A phenylalanine set among lysines and an arginine on one helix is the most distinctive feature of this site, offering a greasy, aromatic surface ringed by positive charge. Nearby loops supply the opposite charge, with several aspartates and a glutamate, and a strand and two further helices add smaller hydrophobic residues. The target is a Roadblock/LAMTOR2 domain-containing protein from the Terrabacteria group, and the binder is an antibody Fv made of one heavy and one light variable domain. Structures and binding outcomes alike are computed: they reflect predicted interface quality, and no experiment stands behind them.

Target sequence: MALRTLLQELILDDARAAAVGGMDGTLVEAVVKEGGVDLGRMAADLATLMKLGAFCARKLDGGDLDAVSVTMDRLALLVMALTPEHFVAVVLRAGGNVARARLAIKKRRSELVEQLT

Starting binder, heavy and light chains: VH: EVQLQESGPSLVKPSQTLSLTCSVTGDSVSSKYWSWIRKFPGNKLEYMGYIYYTGYTSYHPSLKSRISITRDTSKNQYYLQLNSVTTEDTATYYCASSYLDVWGAGTTVTVSS VL: DIVLTQSPATLSVTPGDSVSLSCRASQSILFDLHWYQQKSHESPRLLIKYIDLLQSGIPSRFSGSGSGTDFTLSINSVETEDFGMYFCQQNFNGRVTFGGGTKLEIK

A model of the two together, with the target as the first chain:
Amino acid sequence: MALRTLLQELILDDARAAAVGGMDGTLVEAVVKEGGVDLGRMAADLATLMKLGAFCARKLDGGDLDAVSVTMDRLALLVMALTPEHFVAVVLRAGGNVARARLAIKKRRSELVEQLT
Amino acid sequence: EVQLQESGPSLVKPSQTLSLTCSVTGDSVSSKYWSWIRKFPGNKLEYMGYIYYTGYTSYHPSLKSRISITRDTSKNQYYLQLNSVTTEDTATYYCASSYLDVWGAGTTVTVSS
Amino acid sequence: DIVLTQSPATLSVTPGDSVSLSCRASQSILFDLHWYQQKSHESPRLLIKYIDLLQSGIPSRFSGSGSGTDFTLSINSVETEDFGMYFCQQNFNGRVTFGGGTKLEIK
């Protein structure tokens, strides 16, 4: 299944955008629902967020970073590690179900990783 | 306590395939990621690549056409295969844990006729 | 690729001297800079993680400093067991690179 199609499956009712990016700040693929946020323009910023999260996890002896979520007045952002070099991000509407989005990504993790090789 | 140990031949002929084994104790190759590094004569270190717990691999760009890293979770081992070796592949080869905080003792491989 | 440039290539010192080894990154790597020691016929040993976190079992005469692109490993009062190679290493974007090393030798 193509990477774009897998990302489209993450666009649930409360999801507005999804993307896969590299820890090097590159964009691999992005999809956006009508009127949604352009995560492609934020690929480098999302990579920086994940690097800082990974740093905190290691400083706390918490092991590898799994996910970072950012809850905002109008949006929620979930970013999850896929490989040591890649992440997937999903933007949700205000009050969106971050736990459900996390499960949707976990269910598709193997297929997402296959598209990166 | 995590321990790693390399094993394999010390001499390989040019154009042959170099095959090395890393045996891991105190942790599982089914988790995290596991690395291969080599040190050339002259003390230059090169990160060769890793295998991630999902089976995903990532390799140094200069090696991508001839390197393979695999694992056997039942033996708790992971492996390096380097095809078409030349004398420039003469080095000490190390396996190492995810954060490169635990290294094996290293194994010196000479590529020579 | 992120290039780490270590200087000097060789540093000749007498036991008791205090020394500083430099590592410069080709771009900012924030905190993701680590230091290793390798003595003859041994595997590399991790000394310091994340610029300044001294690892268990490493003598307190070792310290690290720096940020962004410029990093320093300091050894206060070098002892005879400290002679050998020192490498810096980064993993800022998931692609590990090492510096070229500094040889610390007696003289």

Residues are numbered sequentially along each chain as shown, not by an antibody scheme. On the target, the phenylalanine is F55, its basic neighbors are K51, R58 and K59, and the acidic loop residues are D24, D61, D64 and E85. The starting design is the first parent. Its modelled placement on the target is too uncertain to read contacts from.

The first design carries heavy Y56S, in CDR-H2, the second binding loop of the heavy chain. What Y56 touches in the parent cannot be said, for want of a reliable placement. Next to the parent, the heavy Y56S design is predicted to bind the target worse. The new model is no more settled, so no contact explains the result. Serine is much smaller than tyrosine and has no ring, which may cost contact surface. The parent is kept.

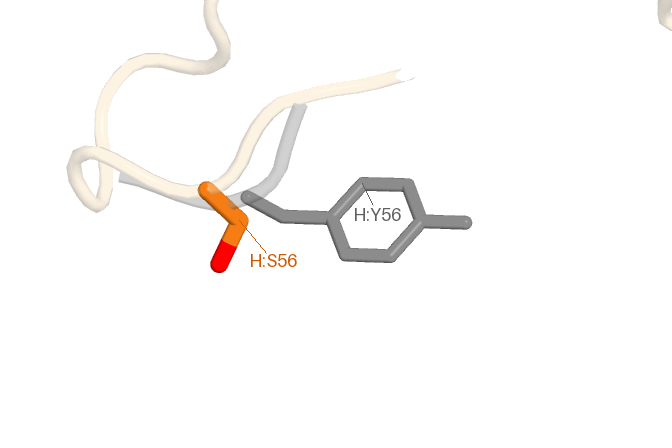
Close-up of heavy Y56S, with the old side chain in gray and the new one in orange, the old binder being laid onto the new pose; target residues would be blue, but none is close enough to be drawn. Only one of the repeated predictions is pictured each time, with dashes for its possible hydrogen bonds; a bond that most other predictions lack is treated as absent in the text.

The next design carries heavy Y33R, in CDR-H1. The parent is still the starting design, so the contacts of Y33 are equally unknown. Affinity annotation (heavy Y33R): predicted improvement over the parent. The binder now has a readable placement, in which R33 lies against target P84. Arginine's long side chain can cover a proline, and its positive charge probably suits a neighborhood that includes E85 and D64. This design becomes the new parent.

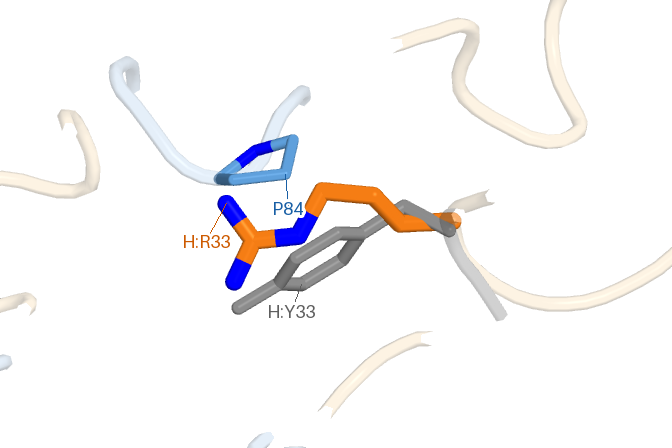
Close-up of heavy Y33R beside target residue P84.

Two heavy-chain mutations come next, Y56G + Y99S. In the parent, Y56 nestles against target T83, H86, V113 and L116. Y99, in CDR-H3, lies against R58 and D64, and its side chain hydrogen-bonds to both the backbone and the side chain of D64. In our computational screen, heavy Y56G + Y99S is predicted to weaken binding by a large margin. The model no longer places the binder with confidence, so the replacement contacts are unknown. Both mutations remove an aromatic ring, a likely loss of contact surface, but the pair does not show which one matters more. The parent stays.

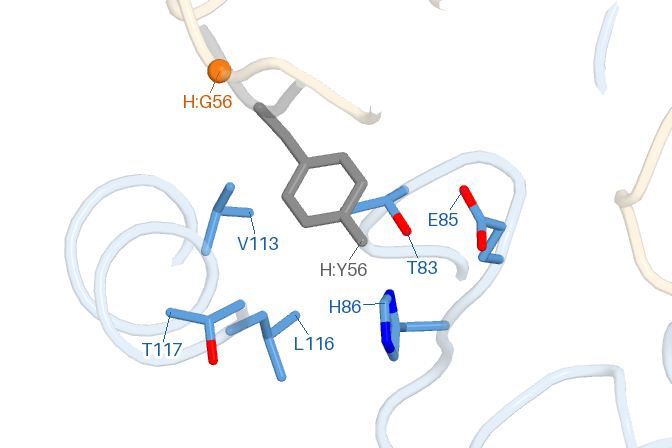
Close-up of heavy Y56G, laid onto the earlier design's pose, near target residues T83, H86, V113 and L116.

Light N93T changes CDR-L3. In the parent, N93 rests on target M23 and D24 and hydrogen-bonds to K51. Following light N93T, predicted binding to the target is greatly reduced. The placement becomes unreliable and no contact of T93 can be read. Threonine lacks asparagine's amide group, so it is probably a poorer polar partner here. The parent is unchanged.

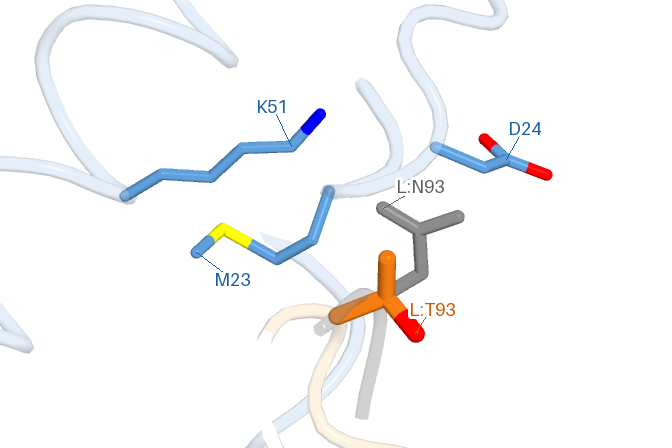
Close-up of light N93T near target residues M23, D24 and K51.

The following design joins heavy Y53F, in CDR-H2, with light Y50L, in CDR-L2. In the parent, heavy Y53 makes only marginal contact with target R109, while light Y50 covers F55 and R58. Heavy Y53F + light Y50L on the target: probable improvement, and a large one, by prediction. Heavy F53 keeps its marginal contact, and light L50 covers K59 as well as F55 and R58. Elsewhere, heavy S98 gains a hydrogen bond to D64, the backbone of heavy Y99 gains one to R58, and light H34 gains one to R58, while heavy Y99 loses its side-chain bond to D64. Leucine may fit more closely against F55 and the aliphatic stretches of its basic neighbors, though the two mutations are not separated. This design is the new parent.

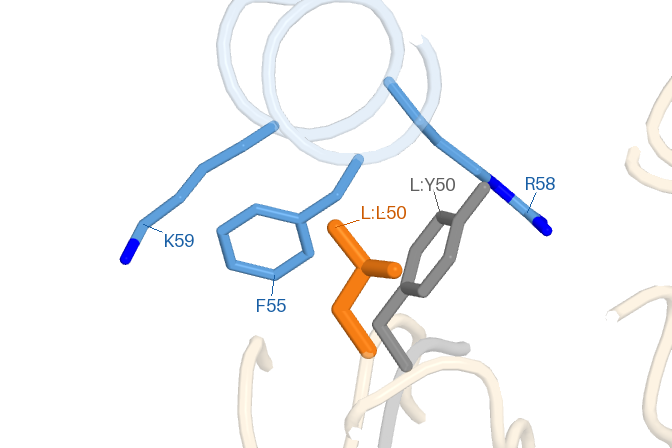
Close-up of light Y50L near target residues F55, R58 and K59.

Next come heavy Y50T, in CDR-H2, and light F92L, in CDR-L3. In the parent, heavy Y50 lies against target P84 and E85 and hydrogen-bonds to E85; light F92 lies along K51. For heavy Y50T + light F92L, the model expects binding to fall steeply. Neither new residue has a contact that can be trusted. Threonine is too small to replace the tyrosine's reach and ring, which probably hurts, but the share owed to leucine is unknown. The parent stays.

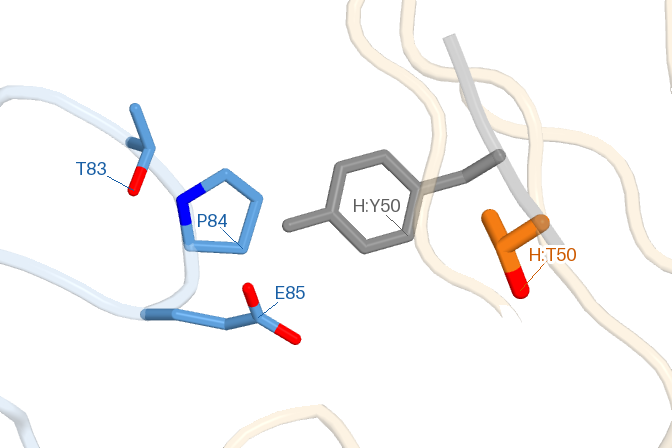
Close-up of heavy Y50T near target residues P84 and E85.

Two light-chain mutations follow, F31I + F92I, in CDR-L1 and CDR-L3. In the parent, F31 sits against target F55 and F92 against K51. Next to the parent, the light F31I + F92I design is predicted to bind the target better. I31 still meets F55, and I92 now reaches F55 as well as K51. Light L30 and D32 also close in on F55, and heavy Y99 regains its hydrogen bond to D64; in exchange, heavy Y50 no longer lies against E85, nor heavy Y56 against H86. The smaller hydrophobic side chains may let the light chain gather more closely around F55, with credit shared between them. This design becomes the parent.

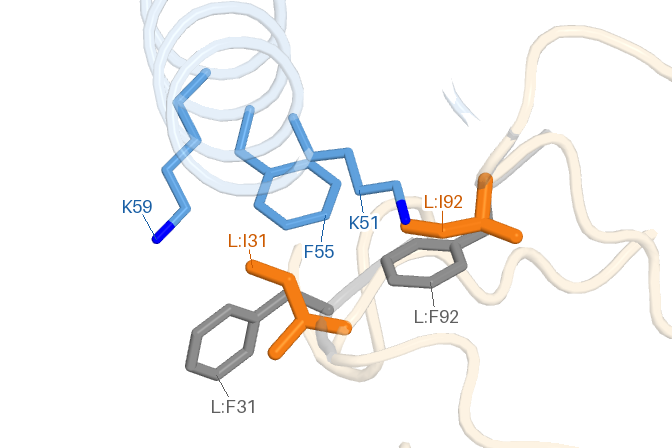
Close-up of light F31I and F92I near target residues K51, F55 and K59.

Heavy Y52N, in CDR-H2, is then paired with light I31L. In the parent, heavy Y52 covers target T83 and P84, and light I31 sits against F55. Affinity annotation (heavy Y52N + light I31L): predicted decline from the parent, and a large one. The modelled placement is lost. Asparagine is smaller and more polar than tyrosine, so it probably covers P84 poorly. Leucine is close to isoleucine in size and character, and its part remains open. The parent is kept.

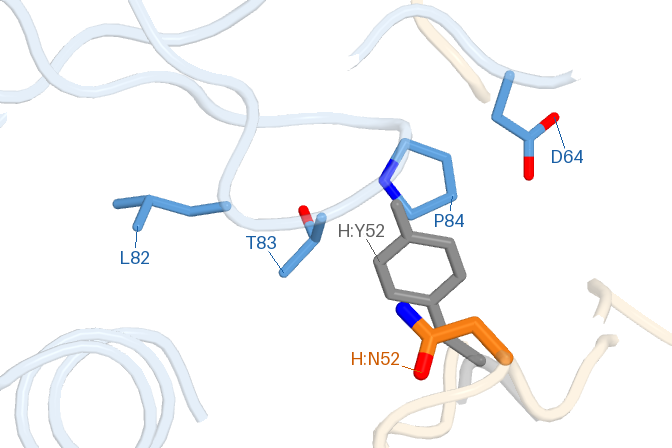
Close-up of heavy Y52N, laid onto the earlier design's pose, near target residues T83 and P84.

The light chain next takes L30K + I92L. In the parent, L30 rests on target F55, and I92 on K51 and F55. In our computational screen, light L30K + I92L is predicted to weaken binding severely. No reliable contacts remain to compare. Lysine brings a positive charge towards a helix that already carries K51, R58 and K59, a likely source of repulsion, but the effect of I92L cannot be separated from it. The parent stays.

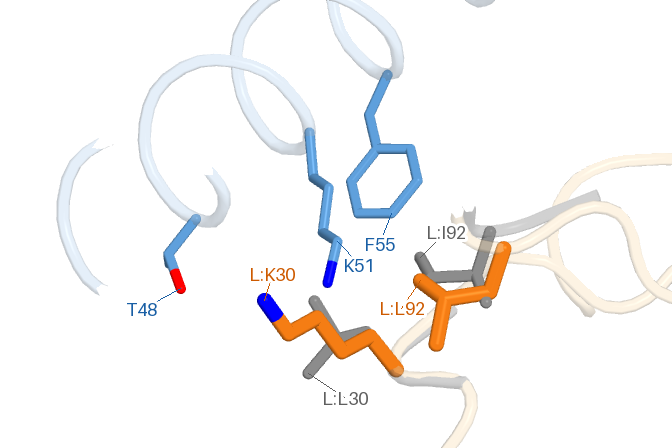
Close-up of light L30K and I92L, laid onto the earlier design's pose, near target residues K51 and F55.

Heavy Y56L + light R95H is the next pair. In the parent, heavy Y56 lies against target T83, V113, L116 and T117, while light R95, in CDR-L3, contacts E85 and forms a salt bridge with it. Following heavy Y56L + light R95H, predicted binding to the target is strongly reduced. The binder again has no dependable position. Histidine is mostly uncharged at neutral pH, so it is probably a weaker partner for E85; whether leucine also does harm cannot be told from this pair. The parent is unchanged.

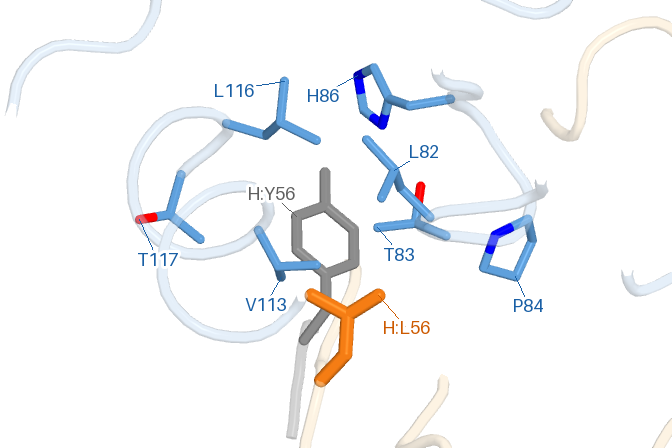
Close-up of heavy Y56L, laid onto the earlier design's pose, near target residues T83, V113, L116 and T117.

Light R95K tests the same light-chain position alone, starting from the same contact and salt bridge with target E85. Light R95K on the target: probable impairment, predicted to be large. No trustworthy contact is modelled for K95. Lysine keeps the positive charge, so charge alone does not seem to be enough; arginine's broader head group may matter. The parent stays.

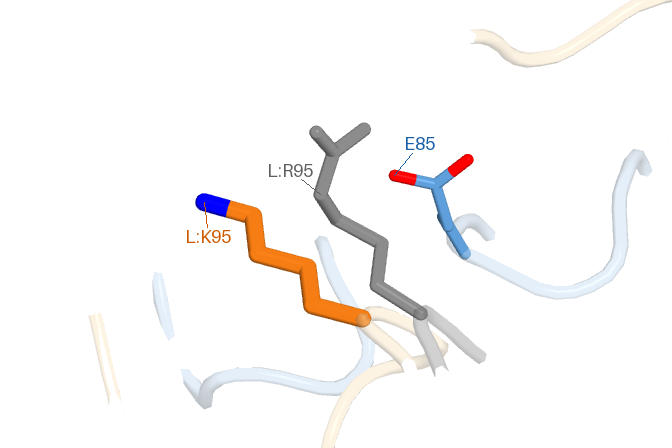
Close-up of light R95K, laid onto the earlier design's pose, near target residue E85.

Heavy R33Y + light L50Y puts tyrosine back at two positions. In the parent, heavy R33 lies against target P84, and light L50 covers F55, R58 and K59. For heavy R33Y + light L50Y, the model expects binding to fall by a wide margin. The contacts at both positions can no longer be read. The change gives up arginine's charge and leucine's compact shape together, so the loss cannot be divided between them. The parent is kept.

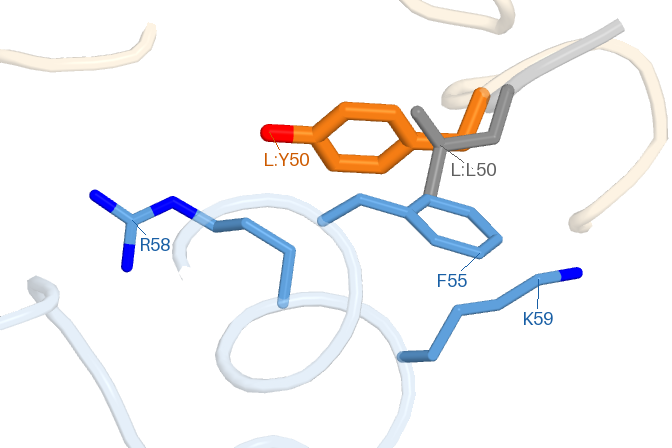
Close-up of light L50Y near target residues F55, R58 and K59.

Heavy K32E reverses a charge in CDR-H1. In the parent, K32 only grazes target D64. Next to the parent, the heavy K32E design is predicted to bind the target worse. E32 still grazes D64, and neighboring heavy R33 gains a salt bridge with that aspartate. That gain does not offset the change, perhaps because a glutamate beside an aspartate is repelled. The parent stays.

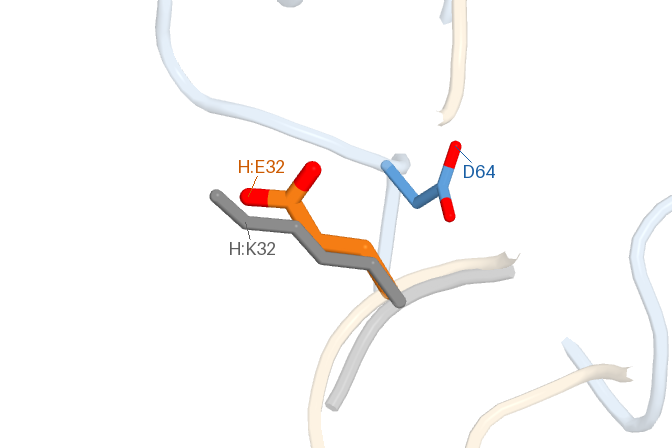
Close-up of heavy K32E near target residue D64.

Heavy S98A alters CDR-H3, where S98 has a slight contact with target D64 in the parent. Affinity annotation (heavy S98A): predicted decline from the parent. A98 keeps the slight contact, and heavy R33 again gains a salt bridge with D64, so the listed contacts do not explain the decline. Losing a hydroxyl group near an acidic residue is one possible cause. The parent is unchanged.

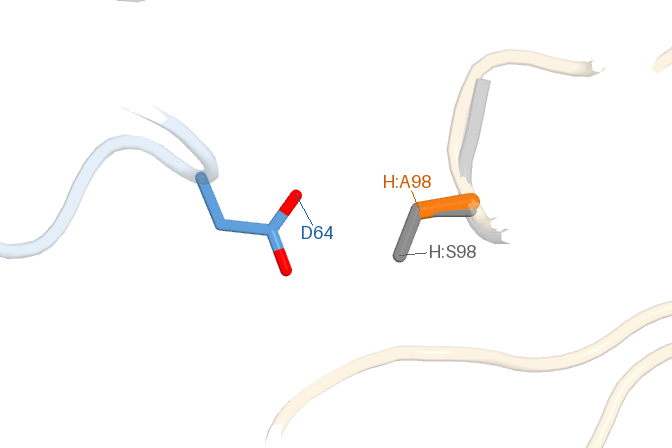
Close-up of heavy S98A near target residue D64.

Heavy Y99R changes another CDR-H3 residue. In the parent, Y99 lies against target R58 and G63, its backbone hydrogen-bonds to R58, and its side chain hydrogen-bonds to the backbone of G63 and to D64. In our computational screen, heavy Y99R is predicted to weaken binding greatly. No dependable contacts survive in the model. Arginine places a second positive charge close to R58, which probably repels it, and gives up the tyrosine ring. The parent stays.

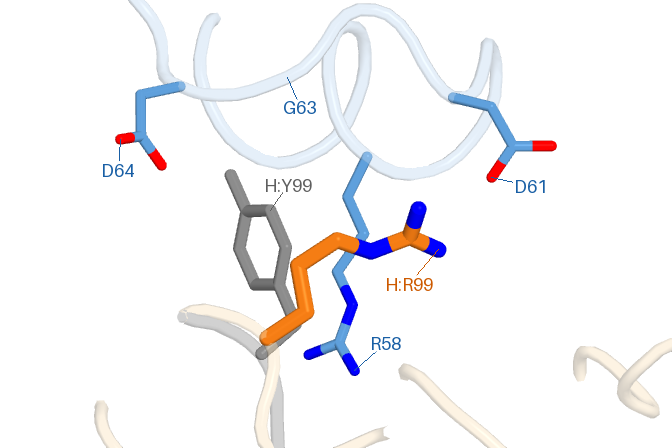
Close-up of heavy Y99R, laid onto the earlier design's pose, near target residues R58, G63 and D64.

The overall best is therefore the design that carries heavy Y33R + Y53F and light F31I + Y50L + F92I, predicted to bind far better than the starting design.

Final binder, heavy and light chains: VH: EVQLQESGPSLVKPSQTLSLTCSVTGDSVSSKRWSWIRKFPGNKLEYMGYIYFTGYTSYHPSLKSRISITRDTSKNQYYLQLNSVTTEDTATYYCASSYLDVWGAGTTVTVSS VL: DIVLTQSPATLSVTPGDSVSLSCRASQSILIDLHWYQQKSHESPRLLIKLIDLLQSGIPSRFSGSGSGTDFTLSINSVETEDFGMYFCQQNINGRVTFGGGTKLEIK

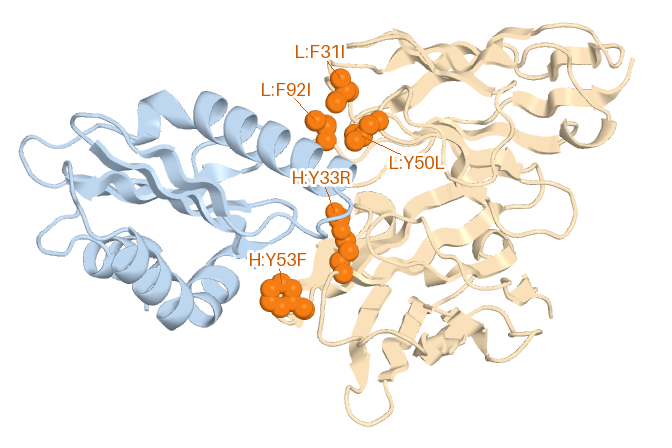
The whole final complex, with the target in pale blue, the binder in pale orange and the side chains that differ from the start as orange spheres.

For this target, the predictions favor a light chain that surrounds F55 with compact hydrophobic side chains. L30, I31, L50 and I92 do this in the final model, although every mutation at these positions was tested as part of a pair. A lysine at light 30 is best avoided so close to K51, R58 and K59. At the edge of this patch, light N93 bonds to K51, and threonine is a poor substitute. Light R95 pairs with E85, and lysine does not replace it.

On the heavy chain, the predictions favor tyrosines at 50, 52 and 56, covering P84, T83 and the V113 to T117 stretch, with Y50 also bonding to E85. Serine at 56 is unfavorable on its own, while the evidence against glycine and leucine there, and against the changes at 50 and 52, comes from pairs. Arginine suits position 33, beside P84. Around R58 and D64, Y99 should stay a tyrosine rather than an arginine, S98 should keep its hydroxyl, and position 32 should not become acidic.